# Mutating a minibinder against a DUF302 domain-containing protein

The target is a DUF302 domain-containing protein from a Nitrospirota bacterium, and the sequence used may be just one domain of it. Its site combines a helix bearing D23, K26, E27 and L30, a loop around E13, and the chain's end from D136 to F140.

Target: MNVDNDIVTGKFESESFEDFMEDITKEIQLKNYRIVKVINVDNIKMRRNLVKDLEIGFKNYKVIEFCNLFICNDMITADLRAGVFMPQRFAVYERLDDKDIFVSYLKPTAVARLFGSKKMMKAAGKMENDMKETLDAVNF

Starting binder: QKESRSRSLSGSSGSSKHHHLSKSEKKVLRKIYKSLRRQYYDVHFELQEIEANGGDNSEKIKKLRKMLKKLDIAIKKIREKMNQ

Backbone model:
Amino acid sequence: MNVDNDIVTGKFESESFEDFMEDITKEIQLKNYRIVKVINVDNIKMRRNLVKDLEIGFKNYKVIEFCNLFICNDMITADLRAGVFMPQRFAVYERLDDKDIFVSYLKPTAVARLFGSKKMMKAAGKMENDMKETLDAVNF
Amino acid sequence: QKESRSRSLSGSSGSSKHHHLSKSEKKVLRKIYKSLRRQYYDVHFELQEIEANGGDNSEKIKKLRKMLKKLDIAIKKIREKMNQ
């Protein structure tokens, strides 16, 4: 497993991080995924007065967890340990020195390759294509 | 500017401005595209909600489906322009 090959990162022009979060969330839902949770990593900013000299490496950082019930079942049925990587997620963030929005995700096919499972690879391939199309739909 | 295409990399003189979008033109197209996408998923989820309720609202369903088709066509046209 290799970060440069197995993590996809996209860069997006947007004037509003909140609008982008709505757009990408709606686009993955159009592909029949449900939003399990949005993790607000950037809530750490509310803790600045509790930890002196706290370094925060981002302006905004949220993780979108999403699931298609049948695809996730196929992944986990292929190998029960796949639950360590489920639900699937987008990391959506703004860097300190860049006003563009970034989205990163681990390729589902990299997970399937780690397990060496042809059955998992089929489900992973579908999920990976859906994630790529989601980024294409919000990519400008 | 009316430049010949025969001179691309190996024999063409200059690139045609008709094939390249300026930064300003790309920005305008991005705004239009984003607006159309937002209209599309708003209409899609409204239609999905109406169909899930099972009501006899066939005229509104027809109207929304027609709107989705028009939006899909407009989105594809904008996407093609952006790729020029």
């Amino acid at each position: 497993m290799n970060v440069d090959n197995d993590i996809v990162t996209g860069k997006f022009e947007s004037e509003s991080f909140e609008d982008f979060m709505e757009d990408i969330t709606k686009e993955i839902q159009l592909k029949n995924y449900r939003i399990v949770k949005v993790i607000n990593v950037d809530n750490i900013k509310m803790r600045r007065n509790l930890v002196k000299d706290l370094e925060i490496g981002f302006k905004n950082y949220k993780v979108i967890e999403f699931c298609n019930l049948f695809i996730c079942n196929d992944m986990i049925t292929a190998d029960l340990r796949a639950g360590v990587f489920m639900p699937q997620r987008f990391a959506v963030y703004e860097r300190l020195d860049d006003k563009d929005i970034f989205v990163s995700y681990l390729k589902p096919t990299a997970v399937a390759r780690l397990f060496g499972s042809k059955k998992m690879m089929k489900a992973a391939g579908k999920m990976e294509n859906d994630m790529k199309e989601t980024l294409d739909a919000v990519n400008f | 500017q009316k430049e010949s295409r025969s001179r691309s990399l190996s024999g063409s003189s200059g690139s045609s401005k008709h094939h390249h979008l300026s930064k300003s033109e790309k920005k305008v197209l991005r705004k239009i595209y984003k607006s159309l996408r937002r209209q599309y998923y708003d209409v899609h989820f409204e239609l999905q909600e109406i169909e899930a309720n099972g009501g006899d609202n066939s005229e509104k369903i027809k109207k929304l489906r027609k709107m989705l088709k028009k939006l899909d066509i407009a989105i594809k046209k904008i996407r093609e322009k952006m790729n020029q």

The binder has 84 residues. Its helix 2 lies along the target's helix, while helix 3 meets the target's end. All structures and outcomes here are computed, with no experimental check. Each step mutates the best binder so far, called the parent, and is compared with it.

## Step 1: G14R

G14 sits in a binder loop with no lasting contact to the target. Predicted affinity is essentially unchanged with arginine, and the parent stays. R14 finds no partner either, so its charge probably has little to act on.

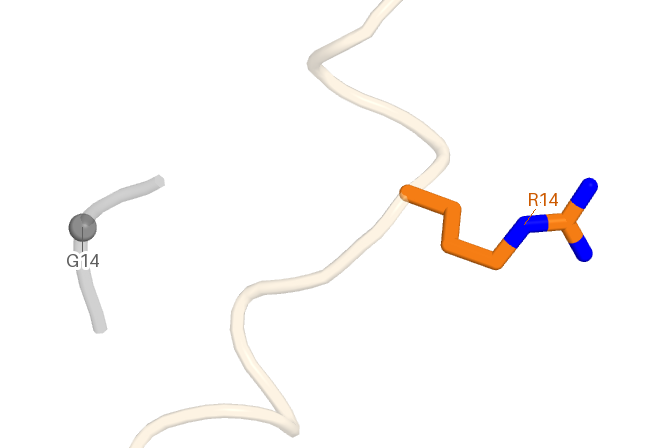
G14R, with the old binder overlaid on the new pose and no target residue near enough to draw; close-ups show old side chains in gray, new ones in orange and target residues in blue. Only one of the repeated predictions is pictured each time, with dashes for its possible hydrogen bonds; the discussion ignores those that don't recur across predictions.

## Step 2: K34W

K34, on helix 2, has no regular partner on the target. Tryptophan is expected neither to help nor to hurt, and is not kept. W34 hydrogen-bonds to target D23 and lies against D23, K26, E27, L30 and V138. However, the binder moves: its R30 leaves target E13 and F140 for D19, E22 and D23, and its R38 loses a salt bridge to D23. Gains and losses may cancel.

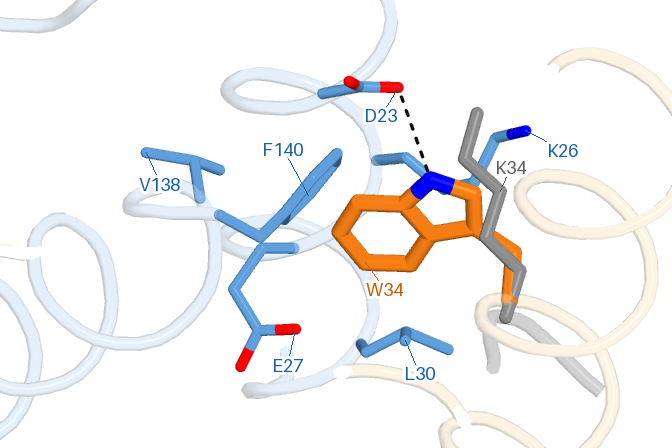
K34W beside target D23, K26, E27, L30 and V138, with the old binder overlaid on the new pose.

## Step 3: K31H, Y33F and K34Y

All three positions are on helix 2. Neither lysine holds the target, but Y33 rests against target A137 and F140 and hydrogen-bonds to the A137 backbone. The variant is a poorer predicted binder and is dropped. It cannot be placed reliably, so its contacts are unknown. Losing the tyrosine hydroxyl is a plausible cause, though the lysine replacements could also matter.

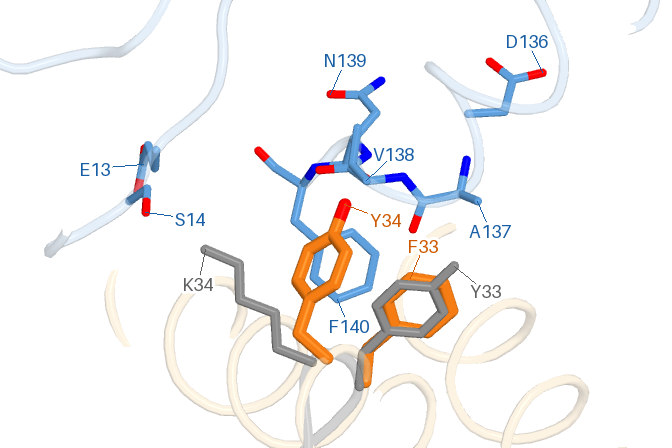
K34Y and Y33F near target E13, S14 and D136 through F140, with the variant overlaid on the earlier design's pose.

## Step 4: M82N

M82, near the end of helix 3, leans on target F140. With asparagine, predicted affinity rises sharply, and this variant becomes the parent. N82 still touches F140. Elsewhere, binder K34 gains a salt bridge to target D23, binder Y41 moves its hydrogen bond from D23 to E27, and binder R79 loses its bond to the N139 backbone. A shorter, polar side chain may sit more comfortably by the target's terminus, but the contacts do not explain so large a gain.

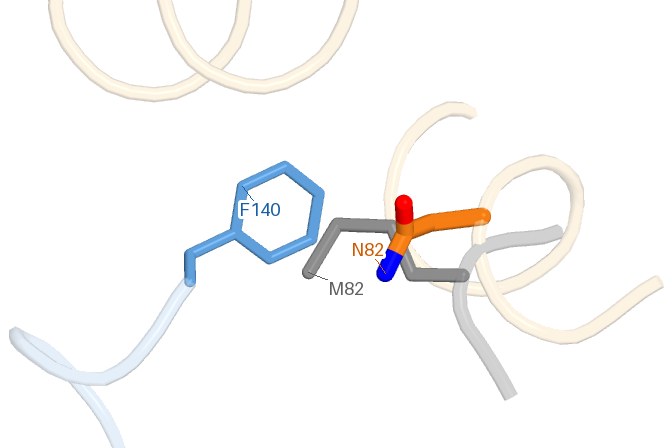
M82N next to target F140.

## Step 5: E3F, K26W and F45M

Binder E3 on helix 1 and K26 on helix 2 make no lasting contacts, whereas F45 on helix 2 covers target K26, Q29 and L30. The combination is a better predicted binder and is carried forward. As the binder resettles, its W26 and L29 meet target F140. M45 retains only Q29, and F3 has no consistent partner. Binder R30 exchanges its salt bridge with target E13 for a backbone hydrogen bond. Fuller burial of the F140 ring is a likely benefit, although no mutation is tested alone.

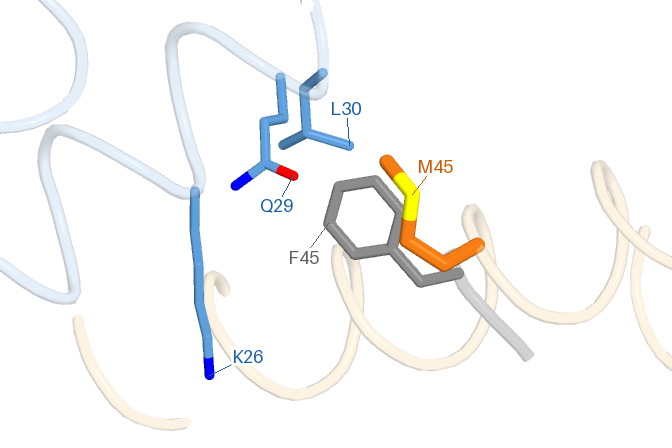
F45M beside target K26, Q29 and L30.

## Step 6: F3L, R30K and Y33Q

F3 has no firm hold on the target. Binder R30 and Y33 both flank target F140, hydrogen-bonding to the backbones of E13 and A137 respectively. Predicted affinity falls steeply, so the parent stands. L3 grazes target D136, and K30 keeps arginine's contacts while adding a salt bridge to E13. Q33 still touches F140 but loses A137, and in the altered arrangement binder L29 and I78 come off F140. As in step 3, replacing Y33 accompanies a decline, which suggests it matters without isolating it.

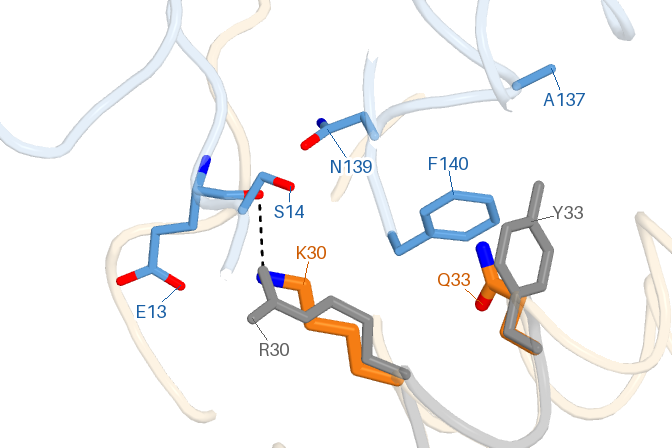
R30K and Y33Q beside target E13, S14, A137, N139 and F140.

## Step 7: Q1P, R5P and R7N

Q1 begins the binder chain, and R5 and R7 lie in helix 1; none engages the target. Predicted affinity holds level, and the mutations are left behind. P1 stays free, P5 brushes target V8 and T9, and N7 meets F12. Binder S6 also forms a backbone hydrogen bond with target T9. These peripheral contacts appear to add little.

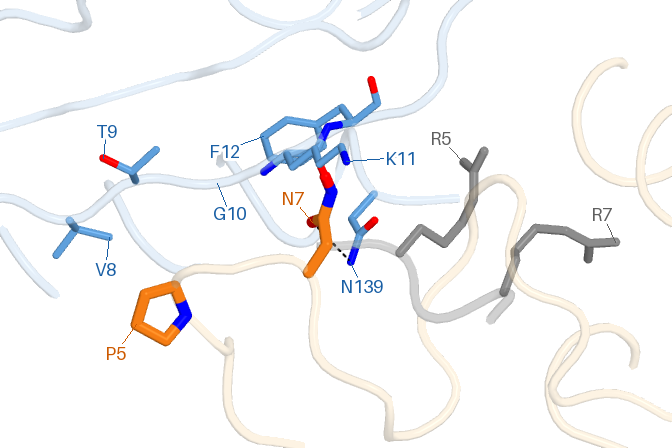
R7N and R5P near target V8 through F12 and N139, with the old binder overlaid on the new pose.

## Step 8: K2L, F3W and R37H

In the parent's model, K2 lies against target V8 and T9, F3 has no settled partner, and R37 on helix 2 forms a salt bridge with target E27. These mutations are expected to hurt badly and are discarded. No dependable binding arrangement emerges. Histidine is shorter than arginine and mostly uncharged, so it probably cannot maintain the E27 bridge, but the other two changes may share the blame.

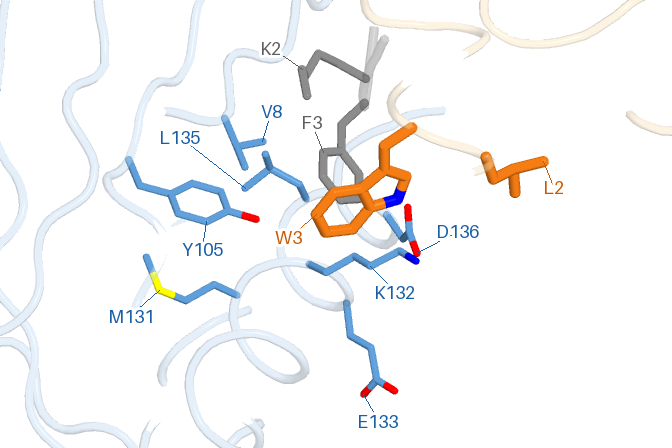
F3W and K2L near target V8, Y105 and M131 through D136, with the variant overlaid on the earlier design's pose.

## Step 9: H44F

H44, on helix 2, rests against target L30. Phenylalanine makes no appreciable difference to predicted affinity, and the parent is retained. F44 meets the same leucine, while the binder moves and its M45 loses target Q29. Either ring seems adequate for covering L30.

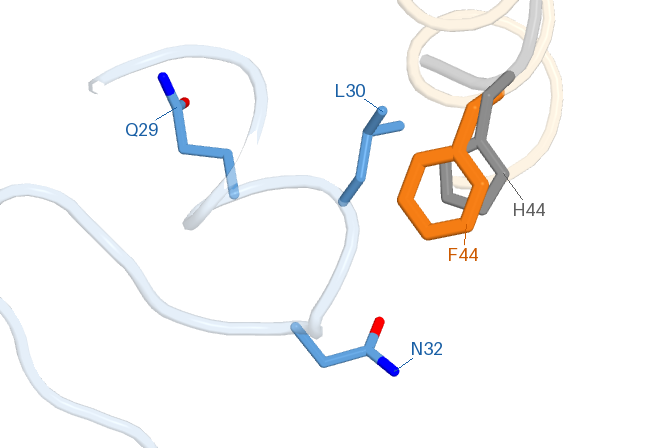
H44F beside target Q29, L30 and N32.

## Step 10: R30F, K31R and K34R

On helix 2, R30 touches target F140 and bonds to the E13 backbone, K31 is unengaged, and K34 pairs with target D23. Predicted affinity rises, making this variant the parent. F30 lies against target S14, E15 and F140. R31 forms a salt bridge with E15, and R34 forms bridges with D19, E22 and D23. With the binder repositioned, its R38 gives up D23 and its R79 bonds to the D136 backbone. Arginine's long reach and broad charged group plausibly suit this acidic cluster, while phenylalanine shields F140, but their shares cannot be separated.

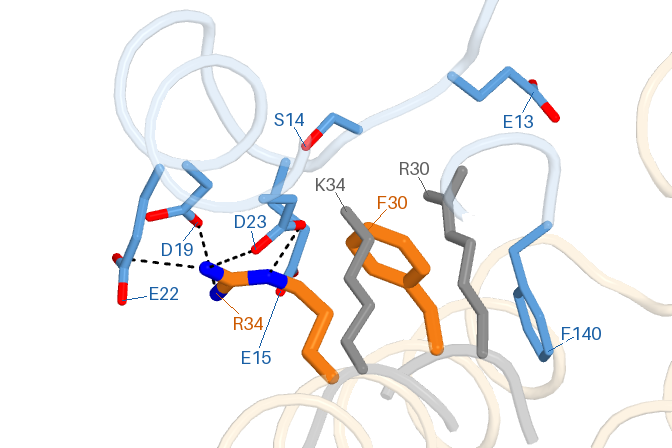
R30F and K34R among target E13, S14, E15, D19, E22, D23 and F140.

## Step 11: Q1P, R38S and I78V

Q1 is free, R38 on helix 2 only skims target E22 and K26, and I78 on helix 3 touches target F140. The variant is an equivalent predicted binder and is not adopted. P1 remains unengaged, S38 hydrogen-bonds to target K26, and V78 preserves the F140 contact. Positions 38 and 78 seem to tolerate these smaller side chains.

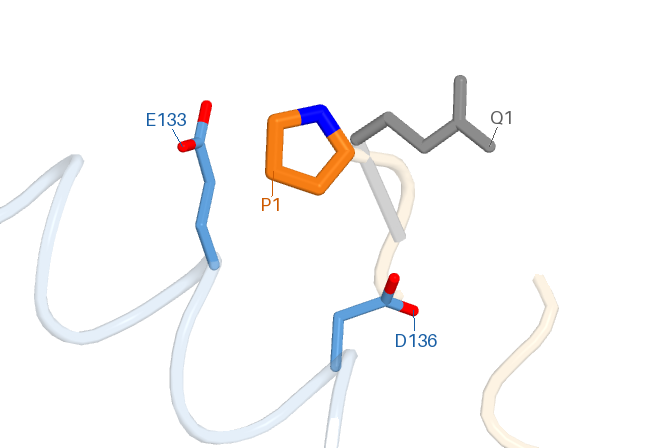
Q1P near target E133 and D136.

## Step 12: G11S

G11 is a binder loop residue with no persistent target contact. Serine leaves predicted affinity about where it was, so the parent continues. The binder sits somewhat differently, but S11 gains no partner, probably because this position lies outside the interface.

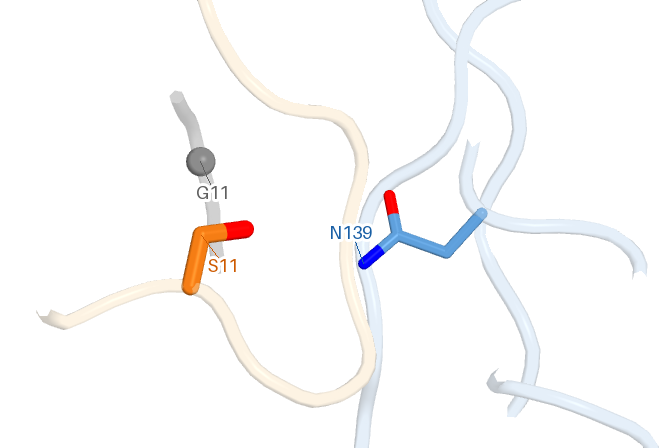
G11S near target N139, with the old binder overlaid on the new pose.

## Step 13: G14R, K27R and S58K

G14 in the loop and S58 on helix 3 are unengaged, while K27 on helix 2 grazes target E15. Together the mutations are expected to have little effect, and none is kept. In an adjusted fit, R27 forms a salt bridge with target E15, R14 brushes N139, binder K17 hydrogen-bonds to N139, and K58 stays free. The new bridge may be redundant, since binder R31 already pairs with E15 in the parent.

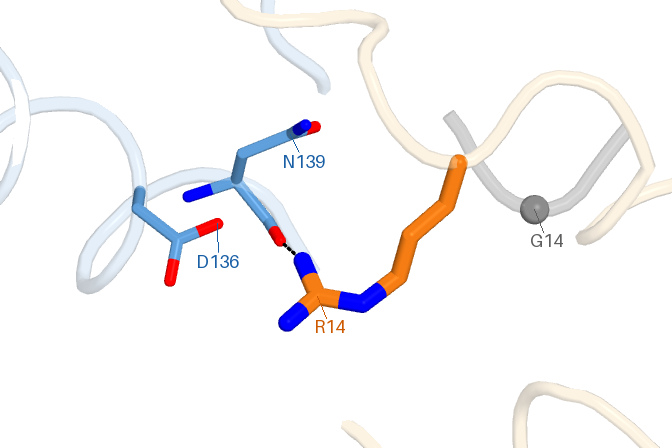
G14R near target D136 and N139, with the old binder overlaid on the new pose.

## Step 14: K2E, G11S and I50A

In this parent, neither the loop residues K2 and G11 nor I50 on helix 2 holds the target. Predicted affinity hardly moves, and the parent remains. The binder's placement changes, yet E2 only skims target T9, and S11 and A50 find no partner. Even the charge reversal seems to matter little at this margin.

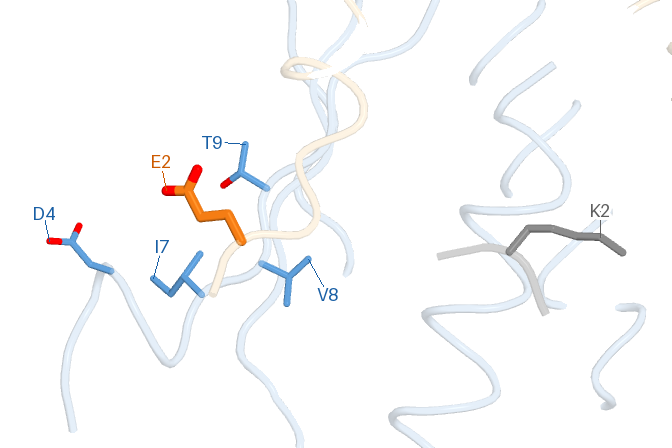
K2E near target D4, I7, V8 and T9, with the old binder overlaid on the new pose.

## Step 15: S6D, H44F and A74K

S6 on helix 1 lightly touches target N139, H44 covers target L30, and A74 on helix 3 has no partner. The result is a comparable predicted binder and is set aside. D6 and K74 make no lasting contact, and F44 covers L30. This agrees with step 9, where a more hydrophobic ring brought no evident advantage.

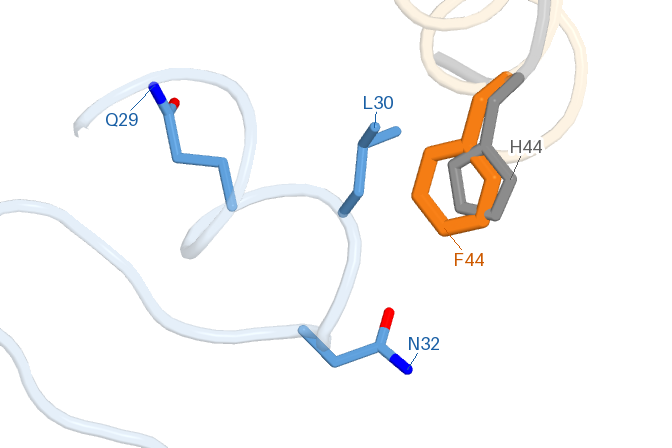
H44F with target Q29, L30 and N32.

## Step 16: F30W

Binder F30 fits against target S14, E15 and F140. With tryptophan, predicted affinity falls, and phenylalanine stays. W30 touches the same residues, so lost partners do not explain the decline. The binder does move, suggesting that the larger ring fits this space less well.

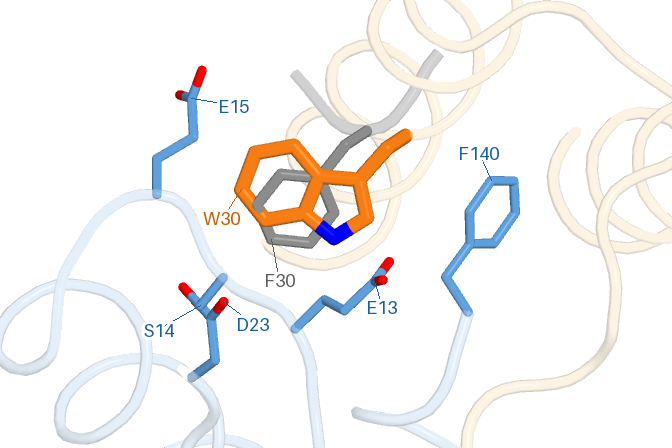
F30W among target E13, S14, E15, D23 and F140.

## Step 17: R38K, Y40K and R79Y

On helix 2, R38 skims target E22 and K26, and Y40 rests on target L30. On helix 3, R79 hydrogen-bonds to the backbones of target D136 and N139. The variant is a poorer predicted binder and is not taken forward. K38 brings its positive charge near target K26, K40 still touches L30, and Y79 trades the backbone bonds for contact with F140. The binder reorients, gaining a hydrogen bond from H44 to target N32 but pulling W26 off E13 and F30 off S14 and E15. Charge repulsion and the lost bonds could both contribute.

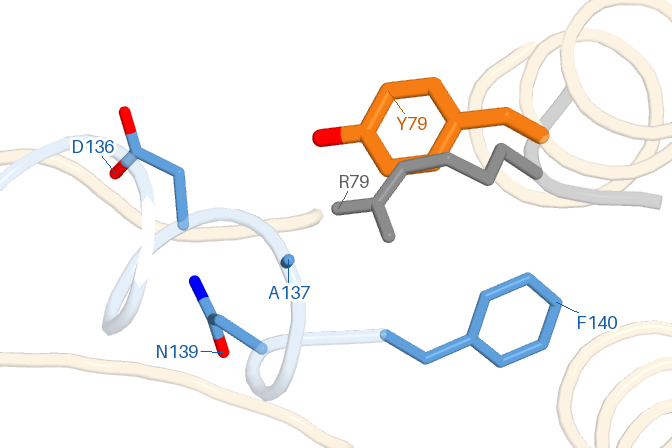
R79Y beside target D136, A137, N139 and F140.

## The resulting design

The best design comes from step 10 and carries E3F, K26W, R30F, K31R, K34R, F45M and M82N. It is a much better predicted binder than the start, with a confidently modelled interface.

Final binder: QKFSRSRSLSGSSGSSKHHHLSKSEWKVLFRIYRSLRRQYYDVHMELQEIEANGGDNSEKIKKLRKMLKKLDIAIKKIREKNNQ

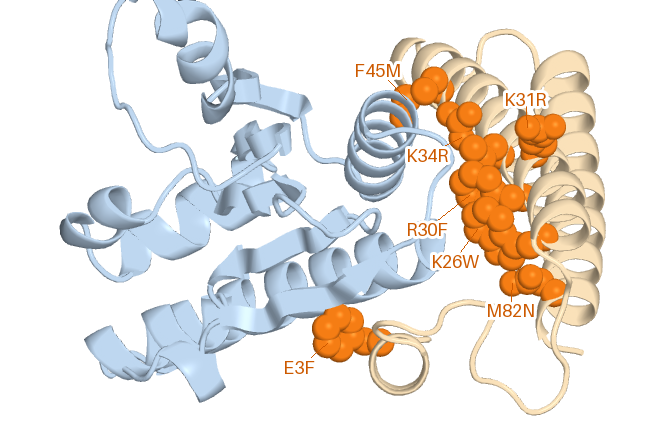
The final complex, with the target in pale blue, the binder in pale orange and side chains that differ from the start as orange spheres.

## What this target wants from a binder

The predictions favor enclosing target F140 with aromatic and aliphatic side chains, here binder W26, L29, F30, Y33 and I78. Position 30 prefers phenylalanine to tryptophan, and position 82 strongly prefers asparagine to methionine. Binder Y33 and R79 add hydrogen bonds to the backbone of the target's final residues.

The favored design meets the acidic surface with arginines: binder R31 for target E15, R34 for D19, E22 and D23, and R37 for E27. Further along, binder Y40, Y41 and H44 cover target L30 with rings, M45 touches Q29, and Q48 hydrogen-bonds to N32. Binder F3 lies against target V8, K132 and L135 in the final model, though it lacks a consistent contact in earlier ones.

The predictions argue against replacing binder Y33, R37 or R79, or placing lysine near target K26, although that evidence comes from grouped mutations. Changes confined to the binder's loops and opening residues are expected to bring little, and an extra contact need not raise predicted affinity when it duplicates or displaces an existing one.